User: What surface does this nanobody cover on its target, a bacterial MORN repeat variant?

Target: MKALLFFSCYLMVATLVTSDGGNITNEKISLEGVWELQNQQMYEDGTVSEIMENENGYRQVKMYSKGKVMWTRNDPSDSNEWFGYGTYTIKNGMLEERLEYASGPMMKVVDTTQVFRFELVMEKKAYQQIQLDDDGNRFHGESYTRVE

Starting nanobody: QVQLQESGGGLVQAGGSLRLSCAASERNKKIKIYGWFRQGPGKEREFAAAISRPTPNTYYADSVKGRFTISRDNDKNTVYLQMNSLKPDDTAVYYCAAARFFNISYLIREGKYDYWGQGTQVTVSS

Reply: It covers a face of strands, a neighbouring helix and several acidic loops. CDR3 lies across target Met42, Trp82, Met106 and Phe139, CDR1 reaches target Glu44 and Asp45, and CDR2 sits by target Asp133. All structures and outcomes here are computed predictions, untested by experiment. Numbering runs sequentially along each chain, without an antibody scheme, and residues are the binder's unless marked as the target's.

User: Should the Pro56→Asp + Ile108→Phe mutant bind worse than the starting design?

Reply: No, it is predicted to bind about the same. In CDR3, Phe108 keeps isoleucine's contact with target Trp82 and adds target Val109. In CDR2, Asp56 puts a negative charge near target Asp134, which proline only grazed. The effects may cancel, and neither swap is kept.

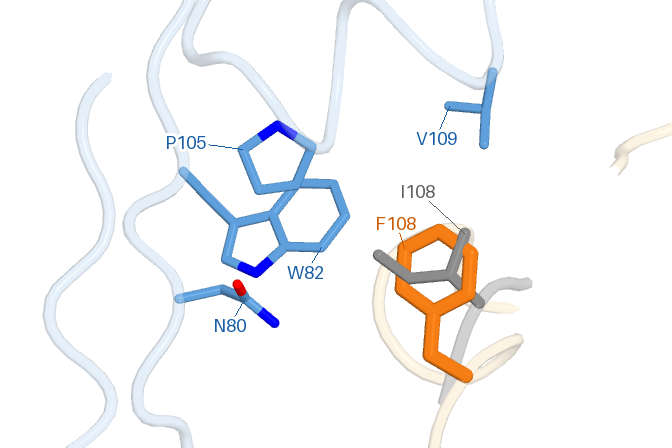
Ile108→Phe, old side chain gray and new orange, with target Trp82 and Val109 in blue. Throughout, dashed lines are the polar contacts of just the one model drawn; some don't hold up in repeat predictions, and the text doesn't count them.

User: Say we make Thr55→Arg + Asn103→Thr. Gain, loss, or no real change?

Reply: A large predicted loss. Thr55 in CDR2 rests against target Asp133 and Phe139, while Asn103 in CDR3 skims target Gln40, Tyr58 and Arg73. The mutant cannot be placed reliably, so the cause is unclear.

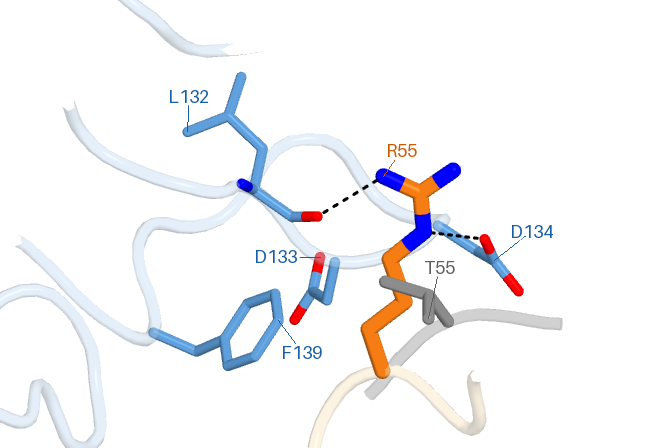
Thr55→Arg beside target Asp133, Asp134 and Phe139.

User: Would Tyr59→Asn + Phe102→Leu + Ile104→Val be a stronger or weaker candidate?

Reply: Much weaker, the prediction says, with no dependable bound structure. Tyr59 in CDR2 makes only light contact, but in CDR3, Phe102 meets target Gln131 and Phe139, and Ile104 meets target Met106, Val110 and Phe116. Shrinking both may cost hydrophobic packing.

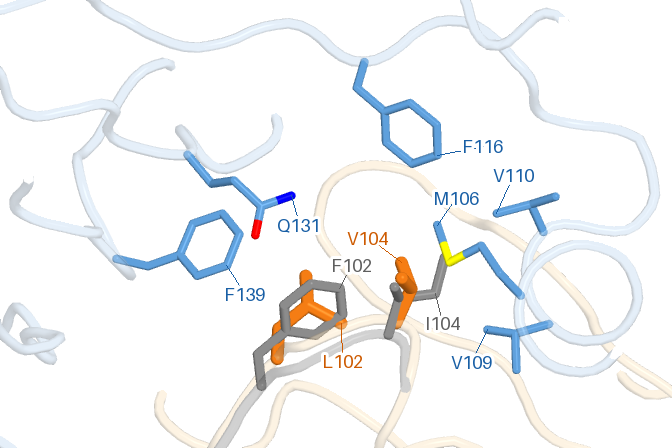
Ile104→Val and Phe102→Leu with target Met106, Phe116 and Phe139.

User: Is Thr55→Phe + Ile108→Phe deleterious to binding?

Reply: Yes, severely so in the prediction, and its placement is uncertain. Phe108 was tolerated alongside Asp56, so suspicion falls on the bulky ring replacing Thr55 next to target Asp133 and Phe139.

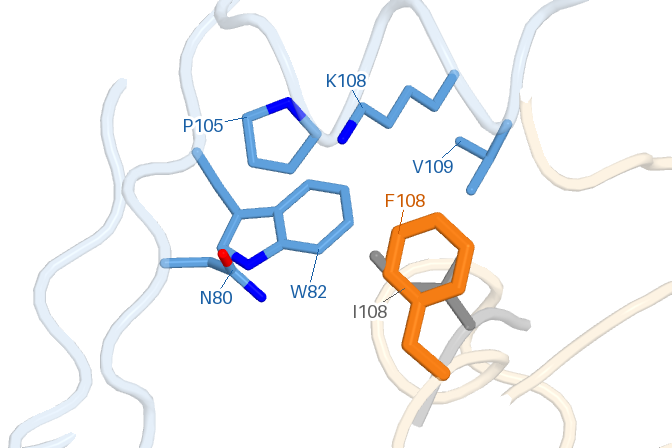
Ile108→Phe near target Trp82, Pro105 and Val109.

User: Would Ser105→Arg + Leu107→Ile tighten or loosen the grip?

Reply: It is expected to loosen it greatly. In CDR3, Ser105 hydrogen-bonds to target Arg73 and touches target Trp82, while Leu107 brushes target Val109. A long cation beside that arginine could crowd and repel it, though no reliable structure shows this.

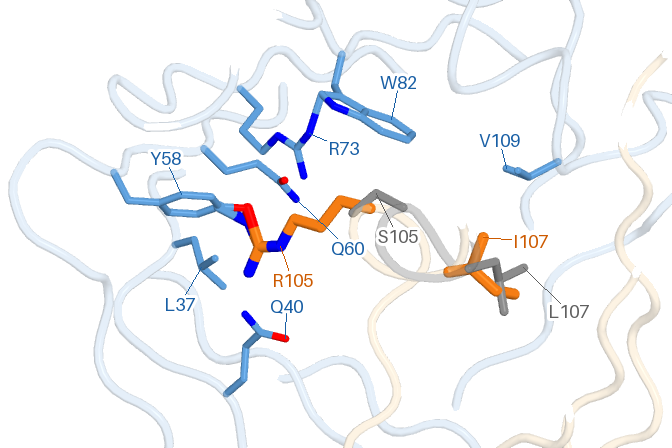
Ser105→Arg and Leu107→Ile with target Arg73, Trp82 and Val109.

User: Should Asn57→Gly + Phe102→Asn bind worse than the best design so far?

Reply: Yes, far worse by prediction, with no settled binding position. Asn57 in CDR2 hardly reaches target Gln114, so losing the Phe102 ring against target Gln131 and Phe139 seems the likelier cause.

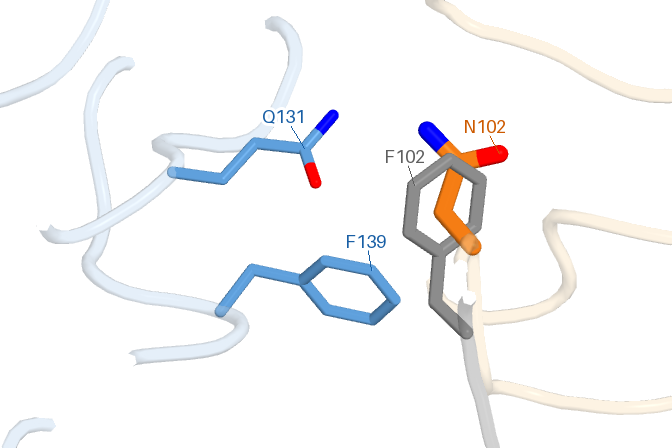
Phe102→Asn beside target Gln131 and Phe139.

User: Suppose we introduce Thr55→Leu + Tyr106→Trp. Gain, loss, or no real change?

Reply: A predicted loss. Leu55 retains threonine's contacts with target Asp133 and Phe139. In CDR3, Tyr106 grazed target Tyr58, whereas tryptophan finds no consistent partner. These small differences do not clearly explain the drop.

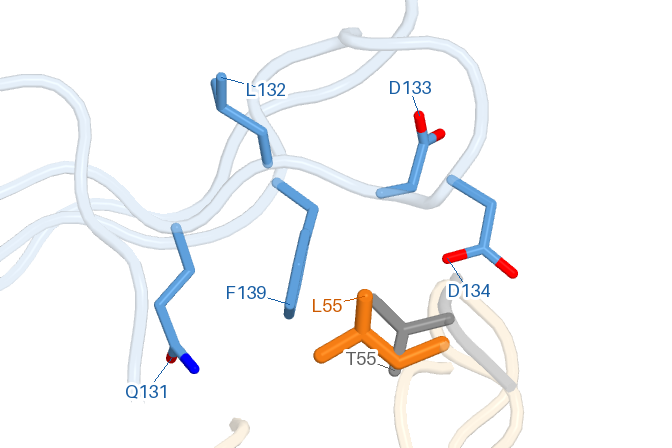
Thr55→Leu beside target Asp133 and Phe139.

User: Would Phe102→Ile + Tyr106→Arg make a stronger or weaker candidate?

Reply: A far weaker one, as modelled, with no trustworthy placement. CDR3 gives up rings beside target Phe139 and Tyr58. Each mutant replacing Phe102 has fared badly, suggesting that its ring matters, although each carries other swaps.

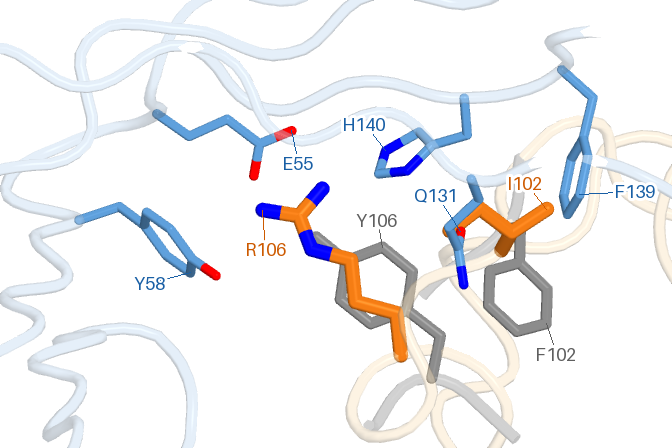
Phe102→Ile and Tyr106→Arg with target Tyr58, Gln131 and Phe139.

User: Is Phe101→Met + Ile104→Tyr deleterious?

Reply: No, it is predicted to be highly advantageous, and becomes the best design so far. In CDR3, flexible Met101 covers the same target Met42, Glu50 and Met52 as phenylalanine, perhaps fitting more easily. Tyr104 keeps target Phe116, trades target Met106 and Val110 for Val109, and hydrogen-bonds to target Gln131. CDR2 gains hydrogen bonds but loses some packing. Neither swap can take sole credit.

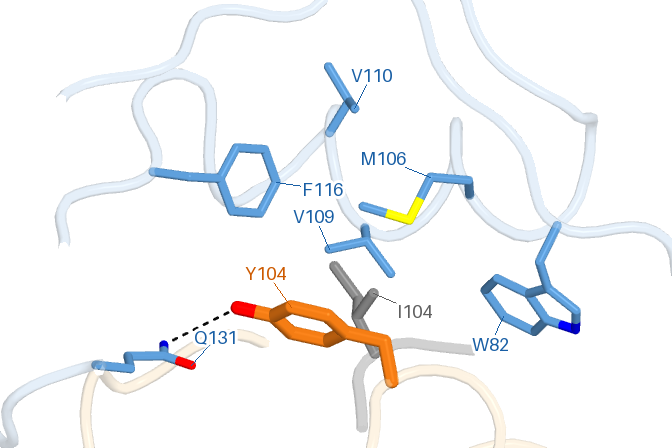
Ile104→Tyr among target Val109, Phe116 and Gln131.

User: Would adding Asn57→Tyr + Leu107→Val + Arg109→Ala tighten or loosen the grip?

Reply: Loosen it sharply, the prediction says, leaving no credible complex. Asn57 had hydrogen-bonded to target Thr113, and Leu107 had brushed target Val109. Alanine cannot replace the salt bridges from CDR3's Arg109 to target Asp75 and Asp78, plausibly the greatest cost.

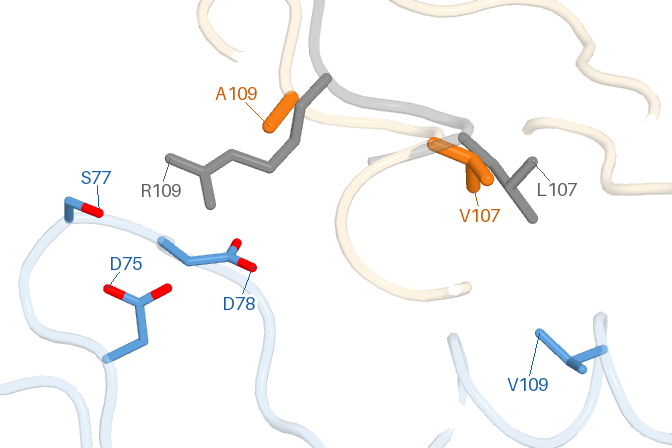
Arg109→Ala and Leu107→Val with target Asp75, Asp78 and Val109.

User: Should Pro54→Gly + Asn103→Gly bind worse than the best design so far?

Reply: No, it is predicted to bind better, and both swaps carry forward. In CDR2, Gly54 exchanges proline's packing against target Asp133 and Phe139 for a backbone hydrogen bond with target Asp134. Gly103 forfeits hydrogen bonds to target Gln40 and Arg73, while Lys29 gains a salt bridge to target Asp45. Freer backbones may let the loops resettle.

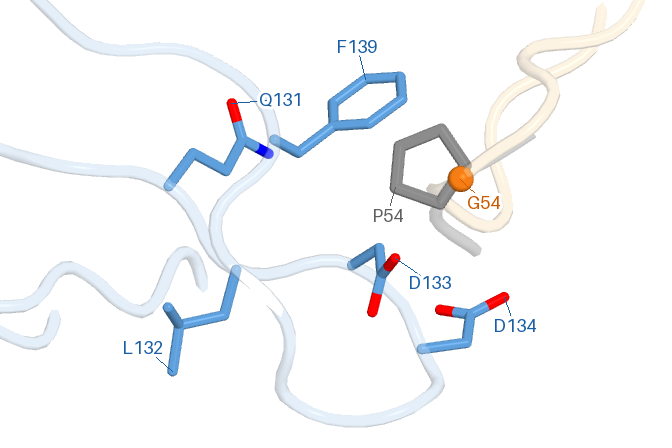
Pro54→Gly beside target Asp133, Asp134 and Phe139.

User: Say we add Lys30→Arg + Tyr104→Ile + Gly111→Asp. Gain, loss, or no real change?

Reply: No real change is predicted, so the mutant is set aside. In CDR1, Arg30 touches target Glu44 more lightly than lysine did. Ile104 retains target Met106 and Val109 but loses tyrosine's other contacts, including its hydrogen bond. Position 111 in CDR3 has no stable partner either way.

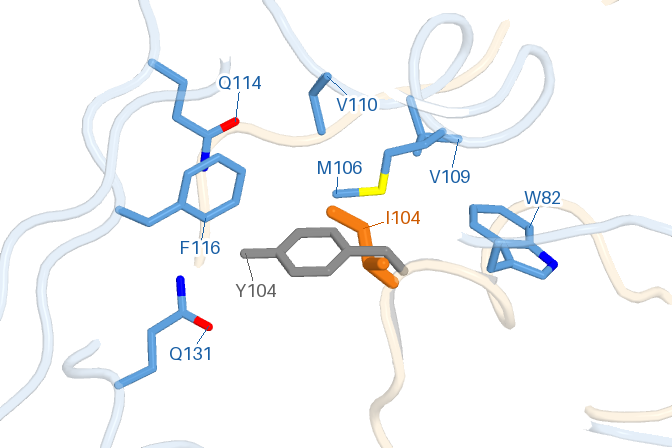
Tyr104→Ile among target Met106, Val109, Phe116 and Gln131.

User: Would Lys30→Arg + Gly103→Asn + Tyr104→Ile be stronger or weaker?

Reply: Stronger, by prediction, making it the best design so far. Arg30 lies against target Glu44 as lysine did, Ile104 keeps target Met106 and Val109, and Asn103 restores hydrogen bonds to target Gln40 and Arg73. Comparison with the previous mutant points to that amide, although Asp111 also differs.

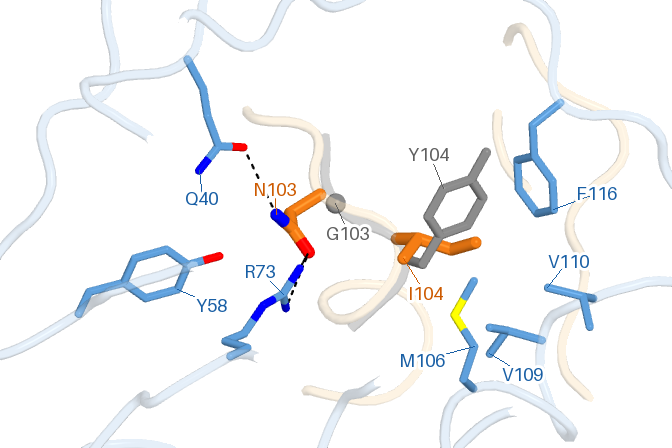
Tyr104→Ile and Gly103→Asn with target Gln40, Arg73, Met106 and Val109.

User: Is Asn57→His + Thr58→Asp deleterious?

Reply: Yes, it is predicted to be. His57 hydrogen-bonds to target Asp134 but surrenders asparagine's bonds to target Gln114 and the target Val109 backbone, which may hold CDR2 better. Neighbouring position 58 makes only glancing contact before and after.

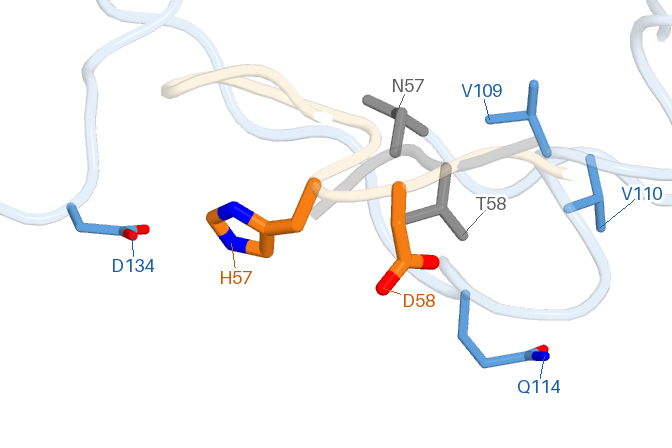
Asn57→His and Thr58→Asp with target Val109, Gln114 and Asp134.

User: Would Lys32→His + Met101→Tyr tighten or loosen the grip?

Reply: Loosen it greatly, as modelled. His32 in CDR1 still meets target Met42 and Phe139 but lacks lysine's hydrogen bond to the target Tyr43 backbone. Tyr101 bonds to target Glu50 yet loses target Met42, and Asn57 loses its bonds too. Shorter reach at 32 or a rigid ring at 101 may shift the binder.

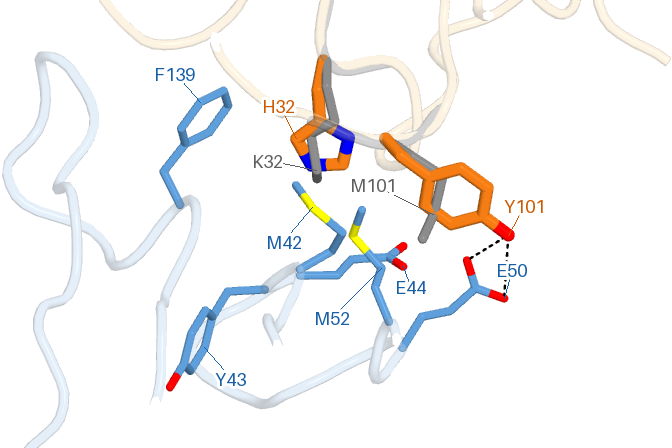
Met101→Tyr and Lys32→His with target Met42, Tyr43 and Glu50.

User: Should Tyr59→Asn + Ser105→Asn bind worse than the best design so far?

Reply: Yes, far worse binding is expected. Asn59 only skims target Lys108 and Val109, where the tyrosine ring had nestled. Asn105 stays against target Trp82 but switches its hydrogen bond from target Arg73 to Asp78. Either could be responsible, and Asn57 again loses its bonds.

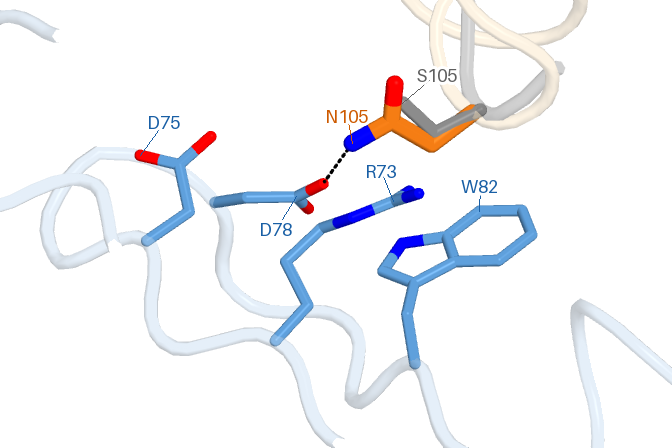
Ser105→Asn among target Arg73, Asp78 and Trp82.

User: Suppose we make Ser52→Gly + Ile108→Leu. Gain, loss, or no real change?

Reply: A large computed loss. Gly52 in CDR2 drops serine's faint contact with target Phe139, while Leu108 keeps target Trp82 and adds target Val109. Those contacts explain little, though rearrangements at Pro56, Asn57 and Tyr59 suggest that CDR2 moves.

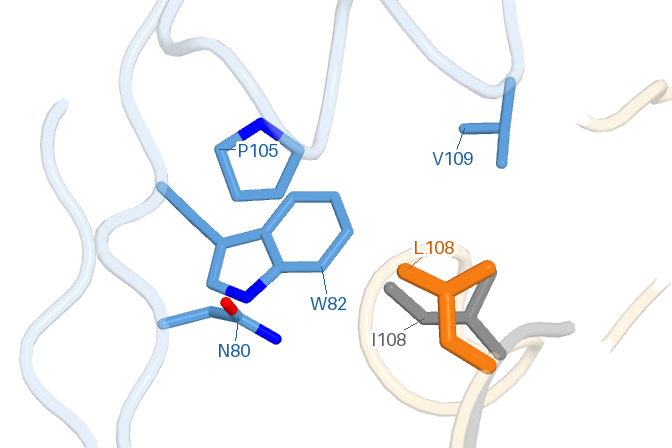
Ile108→Leu near target Trp82 and Val109.

User: Would Asn103→Leu + Ser105→Gln be a stronger or weaker candidate?

Reply: Much weaker, according to the prediction. Leu103 lies against target Gln40 and Tyr58 but cannot make asparagine's side-chain hydrogen bonds. Gln105 keeps serine's partners and adds a bond to target Tyr58, while some CDR2 contacts disappear. This polar patch may suit neither a greasy side chain nor extra length.

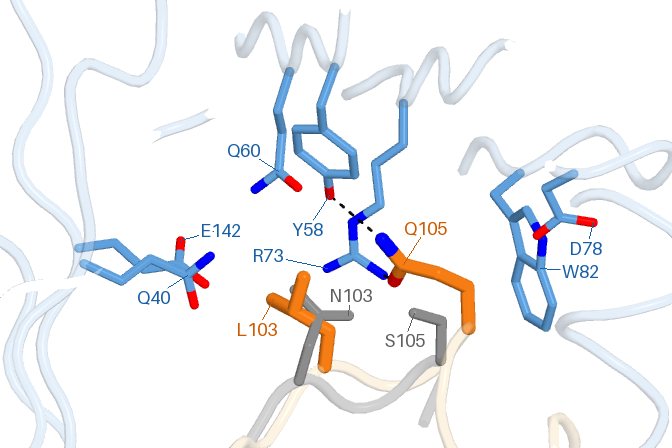
Ser105→Gln and Asn103→Leu with target Gln40, Tyr58, Arg73 and Trp82.

User: Which design is best overall, and what does this target want?

Reply: The best carries Lys30→Arg + Pro54→Gly + Phe101→Met, with positions 103 and 104 back to their original residues. It is predicted to bind far better than the start, with a confidently modelled interface.

Final nanobody: QVQLQESGGGLVQAGGSLRLSCAASERNKRIKIYGWFRQGPGKEREFAAAISRGTPNTYYADSVKGRFTISRDNDKNTVYLQMNSLKPDDTAVYYCAAARMFNISYLIREGKYDYWGQGTQVTVSS

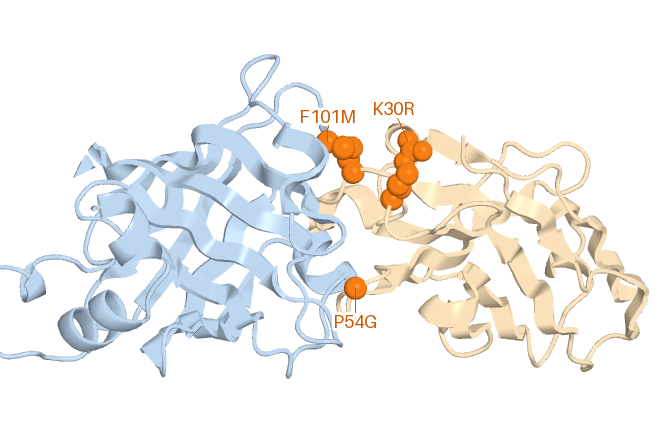
The final complex, target pale blue and binder pale orange, with side chains that differ from the start as orange spheres.

The predictions favor a CDR3 that mixes hydrophobic packing with compact polar groups, though the swaps come in combinations, so individual preferences are inferred. Flexible Met101 suits target Met42 and Met52, and aromatic Phe102 suits target Phe139 and His140. Isoleucine or tyrosine at 104 covers the target helix, and Ile108 meets target Trp82. Asn103 and small Ser105 hydrogen-bond around target Arg73, while Arg109 pairs with target Asp75 and Asp78.

Around that core, they favor basic CDR1 residues near target Glu44 and Asp45, and a CDR2 with Gly54, modestly sized Thr55, hydrogen-bonding Asn57 and aromatic Tyr59. They argue against enlarging 55 or 105, removing the ring at 102 or the charge at 109, and adding local contacts at the expense of CDR2's hold.